Engineer: Our target is an acetyltransferase from the GNAT family, from Devosia, a class of enzymes that moves acetyl groups from acetyl-CoA onto other molecules. Its sequence is MGGVLRLRKHLSGPLLAPAWPAGVRLLPVSTVAPEALHAILETAYANGFGSVPAFADWWLSITSDEEYDPALVFIAADETDQPIGLALCWTGGFIKDIAVSQPWRGKGIGESLLHAVFAAFKHRGLEHVDLKVMAANAPAICLYHRVGMVEVAL
The binder is an 87-residue helical minibinder, and its starting sequence is DEEEEEVDSEEVRAFKKLLRRIRKELVQEYAQELLKEARARGDELDSAEIEKIYERVQEFRAMLRRLMRELLRAKFGVDDDDDDEEQ

Predicted complex (target, then binder):
């Protein structure tokens, strides 16, 4: 078992705009079946390093949290409006979940989701955004470093 | 707003923070109990059923917010600007 790292993006400097692949766009959470968002996360954890709770536990827990805001659920979708990526955030500046479906990885969607998240929180006046990641998840850590996140104390 | 007329004492601010933490924990616990009961009944837990449970959870949260607002008023004579969300 690897440990857990906390990473932080400072929002005081200039931010890059999202650069979406052709045909990829953001959808509001109100237009998407929440089961589809859960499915992206289930697939992302299929490698056996973690798990996502059953849909009912997961969705009720998220929507009942006082820091839940539908405007801070970022859903990337393909040309047919099928969800292919997700970033779910808490209002206090925390990325709860971020994942891209396997067929769409390596196309910059995860990076674009992060830039959209950073821009949204900067617009709201926050000074930083954090996430937690397993230390063993080298691909995710590489992505987070590339977008300018740095390790901070847990 | 409260900034101009009154600034909460450190004691009031600490108590408000404690109440918000307790409310979060009670709401989460209540939600888990409703799911546990639904599973024991054999209920199908799709998004429509989760929405029904969510409505009950929100009613519970609204009740707790009202009680905590009244407690703050009774104990310190202050209002909590954290208005009810039970619409």
């Amino acid at each position: 078992m690897g440990g857990v790292l906390r990473l932080r993006k400072h929002l005081s400097g200039p931010l890059l705009a999202p650069a979406w692949p052709a045909g990829v766009r953001l959808l509001p959470v109100s237009t998407v079946a929440p089961e589809a968002l859960h499915a992206i996360l289930e697939t992302a954890y299929a490698n056996g390093f973690g798990s996502v709770p059953a849909f009912a536990d997961w969705w009720l827990s998220i929507t009942s949290d006082e820091e839940y805001d539908p405007a801070l659920v970022f859903i990337a979708a393909d040309e047919t409006d099928q969800p292919i990526g997700l970033a779910l955030c808490w209002t206090g500046g925390f990325i709860k979940d971020i994942a891209v479906s396997q067929p769409w990885r390596g196309k910059g969607i995860g990076e674009s989701l992060l830039h959209a998240v950073f821009a949204a929180f900067k617009h709201r006046g926050l000074e930083h955004v954090d996430l937690k990641v397993m230390a063993a998840n080298a691909p995710a850590i590489c992505l987070y470093h590339r977008v300018g996140m740095v390790e901070v104390a847990l | 707003d409260e900034e101009e007329e009154e600034v909460d004492s450190e004691e009031v601010r600490a108590f408000k923070k404690l109440l918000r933490r307790i409310r979060k924990e009670l709401v989460q616990e209540y939600a888990q109990e409703l799911l546990k009961e639904a599973r024991a009944r054999g209920d199908e837990l799709d998004s429509a059923e989760i929405e029904k449970i969510y409505e009950r959870v929100q009613e519970f949260r609204a009740m707790l917010r009202r009680l905590m607002r009244e407690l703050l008023r009774a104990k310190f004579g202050v209002d909590d600007d954290d208005d009810d969300e039970e619409q």
How does it sit?

Analyst: Helix 1, helix 2 and the loop between them cover a patch of the target made of P34 and E35, the helical stretch from F55 to S64, and then D65 and E66. The middle of the patch is greasy, centered on the target's L60 and A56. The binder meets it with A31 and L35 from helix 1, L45 from the loop, and I50, I53 and Y54 from helix 2. Around that core the target is acidic. The binder's R23 forms a salt bridge with E66, and its R39 forms one with D57. S47 hydrogen-bonds to E35 through both its backbone and its side chain, and R61 reaches the backbone of S64. All of this is computed, not measured: the structures are modelled, and each outcome reflects how favorably a model rates the interface, so real binding remains unknown.

Engineer: The first variant is A31R + S47R. A31 lies against L60 from helix 1, and S47 sits at the start of helix 2, by E35 and F55. What do two arginines do?

Analyst: The variant far outperforms the starting design in silico, so it becomes the template. R31 still covers L60, extends to S61 and hydrogen-bonds to S64. R47 gives up the serine's hydrogen bonds and its contact with F55, but gains a salt bridge with E35 and rests on P34. L35 loses its contact with A56 along the way. A likely reason for the gain is that long, positively charged side chains suit an acidic rim, though the two swaps aren't separated here.

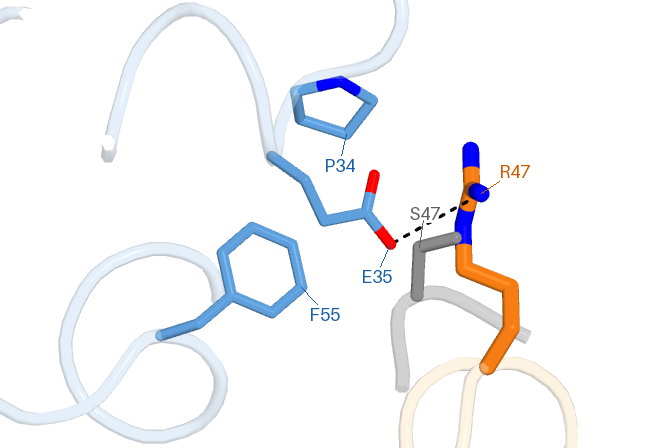
S47R with the target's P34, E35 and F55; the old side chain is gray, the new one orange and the target blue. Throughout, dashed lines are the polar contacts of just the one model drawn; the discussion ignores those that don't recur across predictions.

Engineer: Next is V57I, one swap on helix 2. V57 only grazes the target's S64. Does one more carbon matter?

Analyst: It outperforms the template in silico and is carried forward. I57 still touches S64 lightly, and now brushes L60 as well. The extra bulk probably fills a little more space beside that leucine. The contacts are light, so they explain the gain only in part.

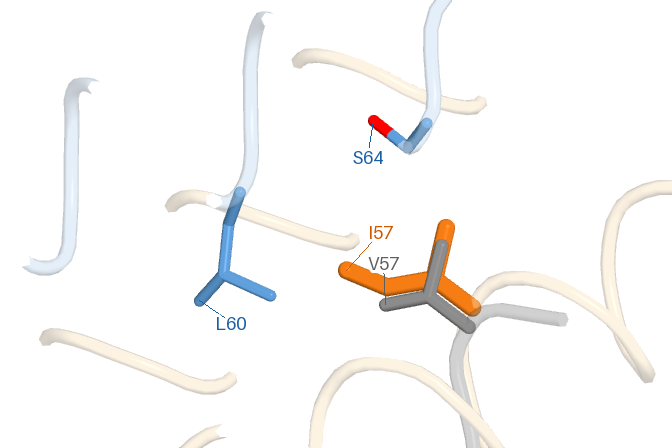
V57I beside the target's L60 and S64.

Engineer: Now R23V + I53L. R23 holds the salt bridge with E66, and I53 lies on L60 from helix 2. One swap removes a charge, while the other only reshapes a greasy side chain.

Analyst: This variant falls far below the template in silico, which stays as it was. The model can't settle on a placement for the binder, so there are no new contacts to read. Losing the positive charge opposite E66 is the more obvious suspect, since valine can't form a salt bridge. Still, the swaps came together, and I53L can't be cleared.

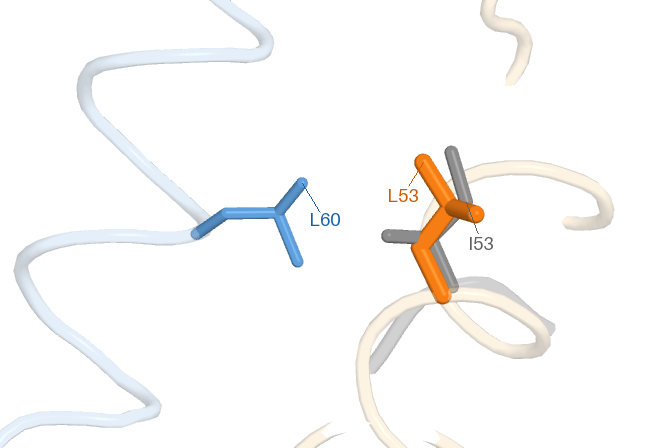
I53L near the target's L60.

Engineer: Three swaps on helix 2 follow: R47K + Y54F + Q58S. R47 pairs with E35, Y54 rests on T63, and Q58 just touches S64. Each looks fairly mild.

Analyst: Together they far underperform the template in silico, and the template is kept. Again no reliable placement emerges. Lysine keeps the positive charge at 47, phenylalanine keeps the ring at 54 but drops its hydroxyl, and serine shortens 58. None of that plainly accounts for so large a drop, and the result can't be assigned to any one swap.

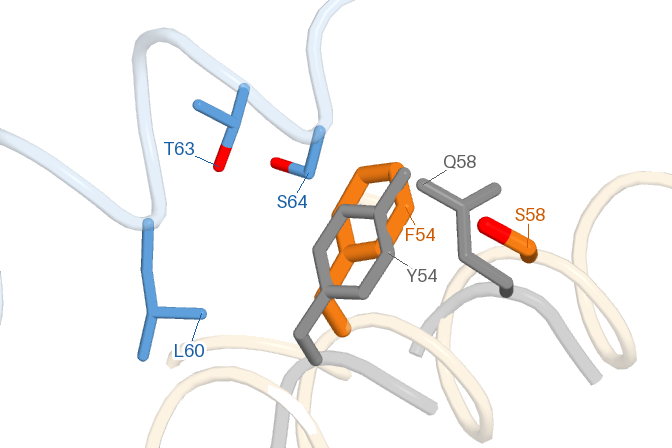
Y54F and Q58S near the target's L60, T63 and S64.

Engineer: What about R31Y + Y54E? R31 covers L60 and S61 from helix 1, while Y54 sits against T63 from helix 2.

Analyst: It far underperforms in silico, so the template doesn't change. The predicted complex loses its definition, leaving no contacts to compare. A negative charge at 54, close to the greasy L60 and not far from acidic residues, is a plausible cause. R31Y also removes a positive charge, and the variant doesn't say which swap matters more.

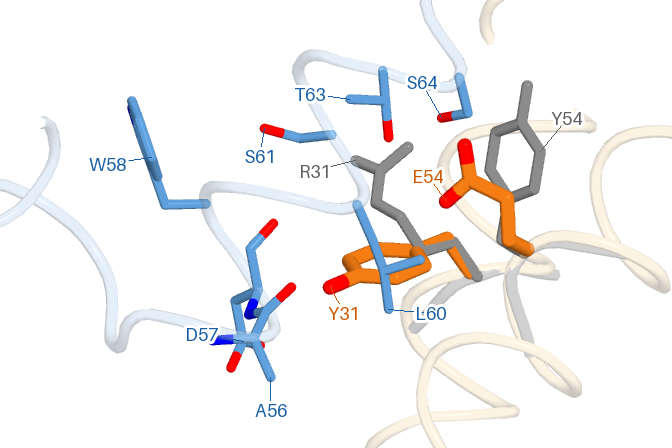
R31Y and Y54E, with the variant laid onto the earlier design's pose, near target residues including L60, S61 and T63.

Engineer: The next variant is R47W + Y54K. It trades the charge facing E35 for a large aromatic, and the ring on T63 for a charged chain.

Analyst: In silico it lands far below the template, which stays in place. Here the contacts can be read. W47 lies across P34, E35 and F55, so it touches plenty, but the salt bridge with E35 is gone. K54 only skims W59, L60 and T63. The likely lesson is that surface coverage at 47 doesn't make up for lost charge pairing, while lysine is a poor fit for the greasy spot at 54. The two effects remain tangled.

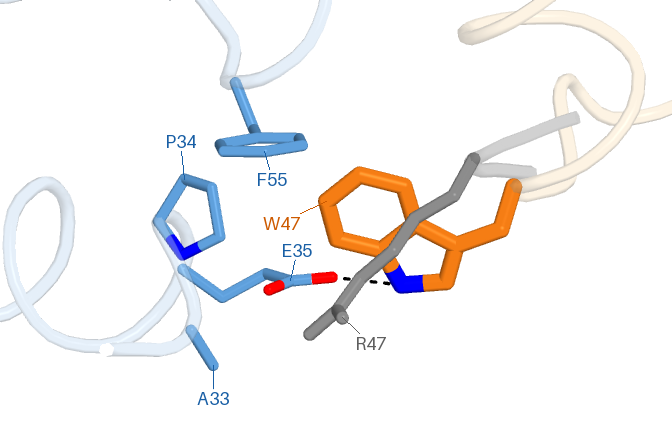
R47W against the target's P34, E35 and F55.

Engineer: L18Q + Y54L, then. L18 is on helix 1 with no steady contact with the target. Y54 is changed again, this time to a plain greasy side chain.

Analyst: This one outperforms the template in silico and replaces it. L54 settles on L60, T63 and S64, where the tyrosine had been resting on T63 alone, and the neighboring I57 now lies against S64. A compact greasy side chain probably fits beside L60 better than a polar-tipped ring. Q18 touches nothing on the target, so the contacts point to Y54L, but L18Q was never tried alone.

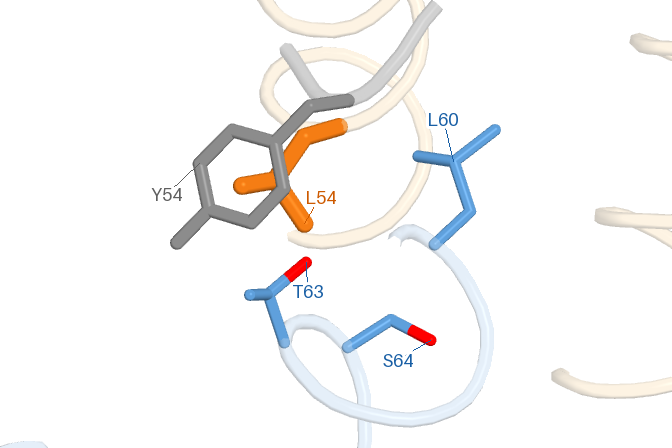
Y54L beside the target's L60, T63 and S64.

Engineer: R61D is a single swap near the far end of the helix 2 contacts. R61 hydrogen-bonds to the backbone of S64 and lies along E66. Can an acid do that job?

Analyst: It underperforms the template in silico, and the template holds. D61 makes no steady contact with the target. The binder's K24 moves in to form a salt bridge with E66, but that evidently doesn't compensate. An acid here is short and shares the charge of nearby D65 and E66, which probably explains the loss.

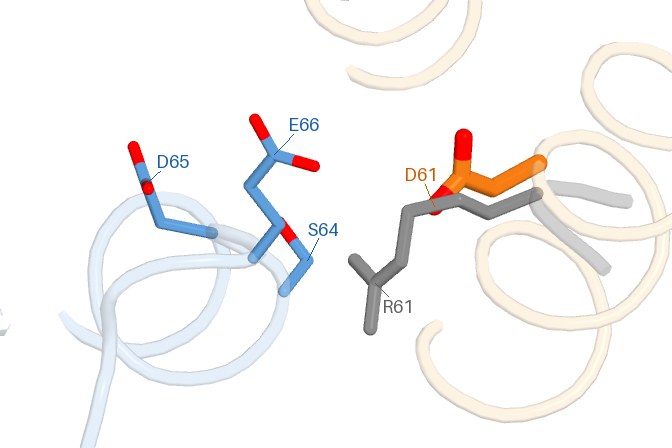
R61D near the target's S64, D65 and E66.

Engineer: Next, R23I + L45Y. R23 pairs with E66, and L45, in the loop between the helices, covers A56.

Analyst: The variant far underperforms in silico, leaving the template untouched. The binder has no dependable placement in the model. Isoleucine, like the valine tried earlier at 23, can't pair with E66, which may be much of the problem. A bulky tyrosine against small A56 could also hurt, and this variant can't tell them apart.

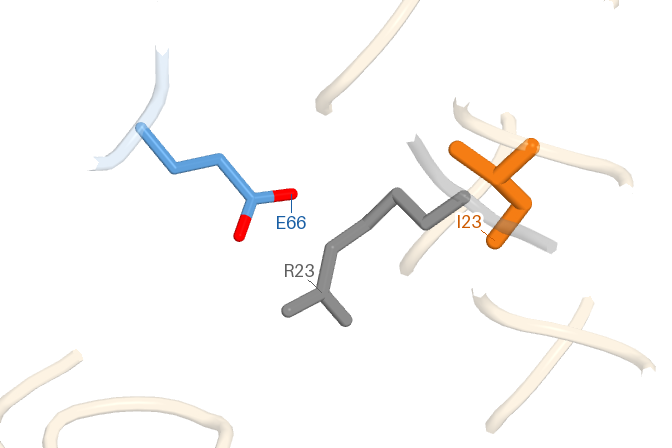
R23I near the target's E66.

Engineer: E3R reverses a charge in the loop before helix 1, away from the target. Does it register?

Analyst: It performs level with the template in silico, so it isn't carried forward. Neither E3 nor R3 has a steady contact with the target, which fits the absence of any real change.

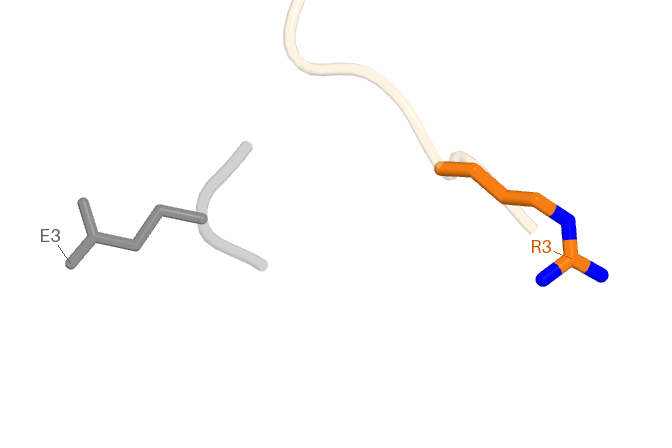
E3R, with the old binder laid onto the new pose; no target residue is close enough to be drawn.

Engineer: R23E + I50T puts an acid where R23 meets E66, and a small polar side chain where I50 covers F55, A56 and L60.

Analyst: It falls far short of the template in silico, which remains. E23 now faces E66 with the same negative charge, so repulsion probably replaces the salt bridge. T50 keeps A56 and L60 but loses F55, and R61 no longer lies against E66. Both swaps look unfavorable, though their shares can't be separated.

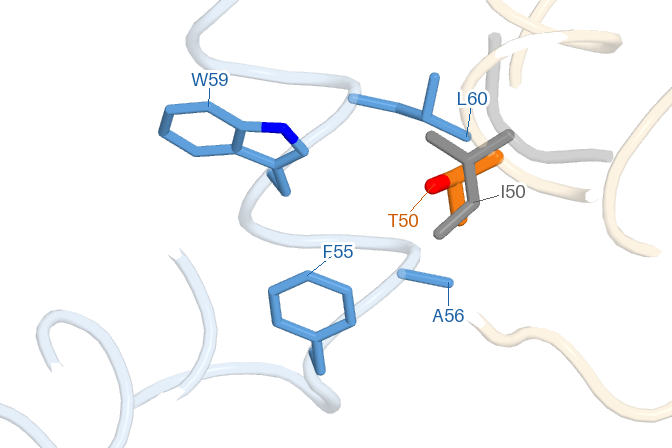
I50T near the target's F55, A56, W59 and L60.

Engineer: K36A + R69A removes two positive charges, one on each long helix. Neither residue has a steady contact with the target.

Analyst: In silico the variant is on a par with the template, which is kept. The alanines make no steady contacts either. Positive charge seems to count where it meets an acidic partner, and these two positions have none.

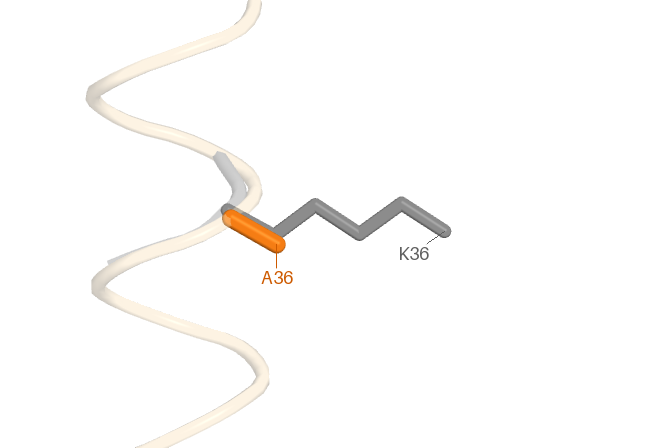
K36A on helix 1; no target residue is close enough to be drawn.

Engineer: R31F + I50Y + R61Y brings in three aromatics. They replace the arginine over L60 and S61, the isoleucine in the greasy center, and the arginine at S64 and E66.

Analyst: The result far underperforms the template in silico, so nothing is carried forward. No trustworthy placement remains to examine. Two positive charges are gone, and a larger, more polar side chain has been pushed into the packed center at 50. Either change could plausibly be to blame, and the variant doesn't isolate one.

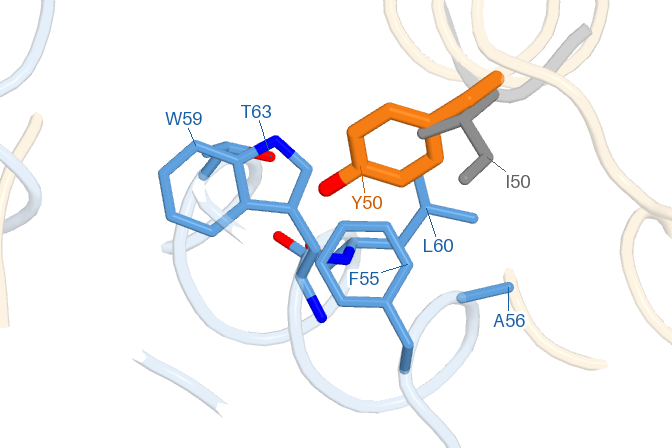
I50Y, with the variant laid onto the earlier design's pose, near target residues including F55, A56 and L60.

Engineer: E3R returns, now in E3R + Q58L + E85L. Q58 grazes T63 from helix 2, and E85 lies in helix 3 without a steady contact.

Analyst: The combination outperforms the template in silico and becomes the new one. L58 lightly touches T63 and S64, and L85 brushes E66, while I57 loses its contact with S64. Since E3R alone made no real difference, the gain more likely comes from Q58L, E85L or both. The contacts are too slight to explain it well.

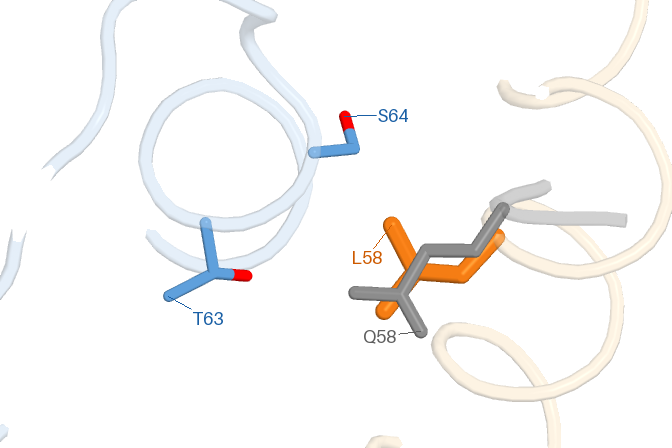
Q58L near the target's T63 and S64.

Engineer: I22E puts an acid in helix 1, right beside the important R23. Does being next door matter?

Analyst: This variant matches the template in silico, and the template stays. Neither I22 nor E22 makes a steady contact with the target. Being adjacent in sequence doesn't put a side chain at the interface, because neighbors on a helix point in different directions.

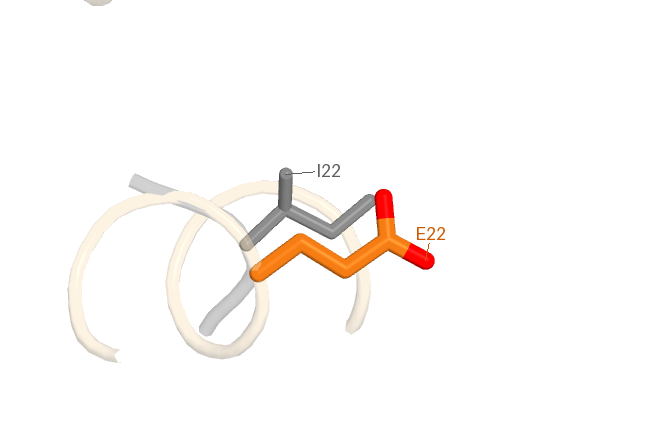
I22E on helix 1; no target residue is close enough to be drawn.

Engineer: A38T adds a small polar side chain to helix 1, next to R39, which pairs with D57.

Analyst: There is no meaningful difference from the template in silico, so the swap isn't kept. Position 38 has no steady contact with the target before or after.

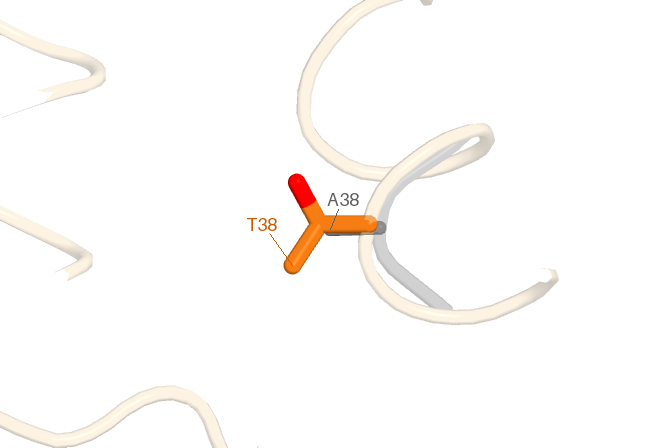
A38T on helix 1; no target residue is close enough to be drawn.

Engineer: L71Q + L72V changes two leucines further along helix 2, one to a polar side chain and the other to a smaller greasy one.

Analyst: It runs even with the template in silico, and the template is unchanged. None of the side chains involved, old or new, holds a steady contact with the target, so the interface has little reason to respond.

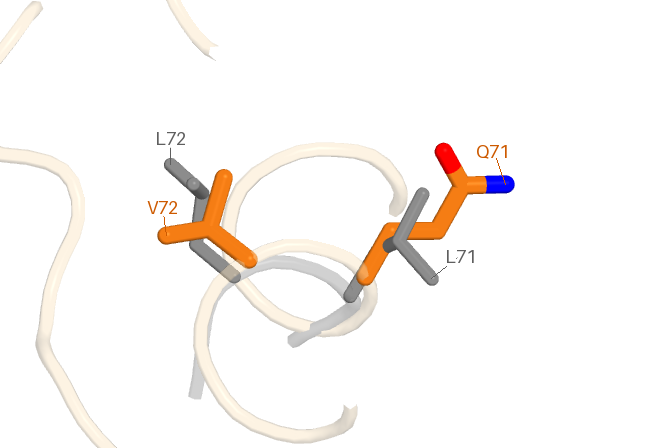
L71Q and L72V on helix 2; no target residue is close enough to be drawn.

Engineer: And D84R, a charge reversal in helix 3, next to L85?

Analyst: It comes out equal to the template in silico, so it isn't adopted. Neither D84 nor R84 has a steady contact with the target, even though L85 beside it brushes E66.

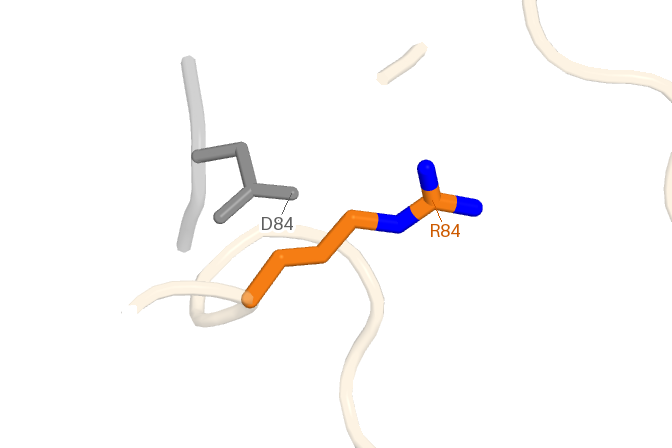
D84R, with the old binder laid onto the new pose; no target residue is close enough to be drawn.

Engineer: So which design finishes on top?

Analyst: The best is the E3R + Q58L + E85L variant, which also carries A31R, S47R, V57I, L18Q and Y54L. It far outperforms the starting design in silico, with a confidently predicted interface. Its sequence is DEREEEVDSEEVRAFKKQLRRIRKELVQEYRQELLKEARARGDELDRAEIEKILERILEFRAMLRRLMRELLRAKFGVDDDDDDLEQ

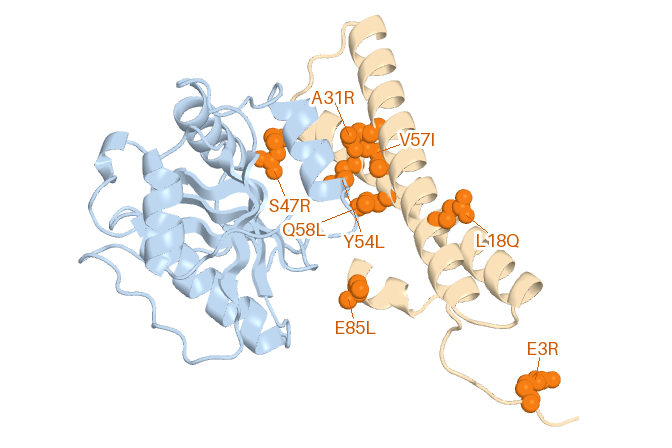
The whole final complex, with the target pale blue, the binder pale orange and the side chains that differ from the start shown as orange spheres.

Engineer: What does this target want from a binder?

Analyst: The predictions favor a greasy center ringed by positive charge. For the center, they favor compact greasy side chains around L60 and A56: L35, L45, I50, I53 and L54, with I57 at the edge. Position 54 is the most informative, because leucine appears in a winning variant while phenylalanine, glutamate and lysine all appear in losing ones, each alongside other swaps. Threonine or tyrosine at 50, and tyrosine at 45, also appear only in losing combinations.

For the rim, they favor arginine: R23 facing E66, R39 facing D57, R47 facing E35, and R61 at S64 and E66. R31 belongs with them, although it mainly covers L60 and S61. At 23, valine, isoleucine and glutamate all sit in variants that do far worse, so the case for arginine is consistent, if never isolated. At 61, aspartate loses on its own, which is cleaner evidence. Lysine and tryptophan at 47 both fail in company, so charge alone or contact alone may not be enough there.

What to avoid, then, is acid facing D57, D65 or E66, and polar or oversized side chains in the center. Positions without steady contacts, such as 22, 36, 38, 69, 71, 72 and 84, tolerate the swaps tried here with no predicted gain, so effort is better spent where the binder meets the target.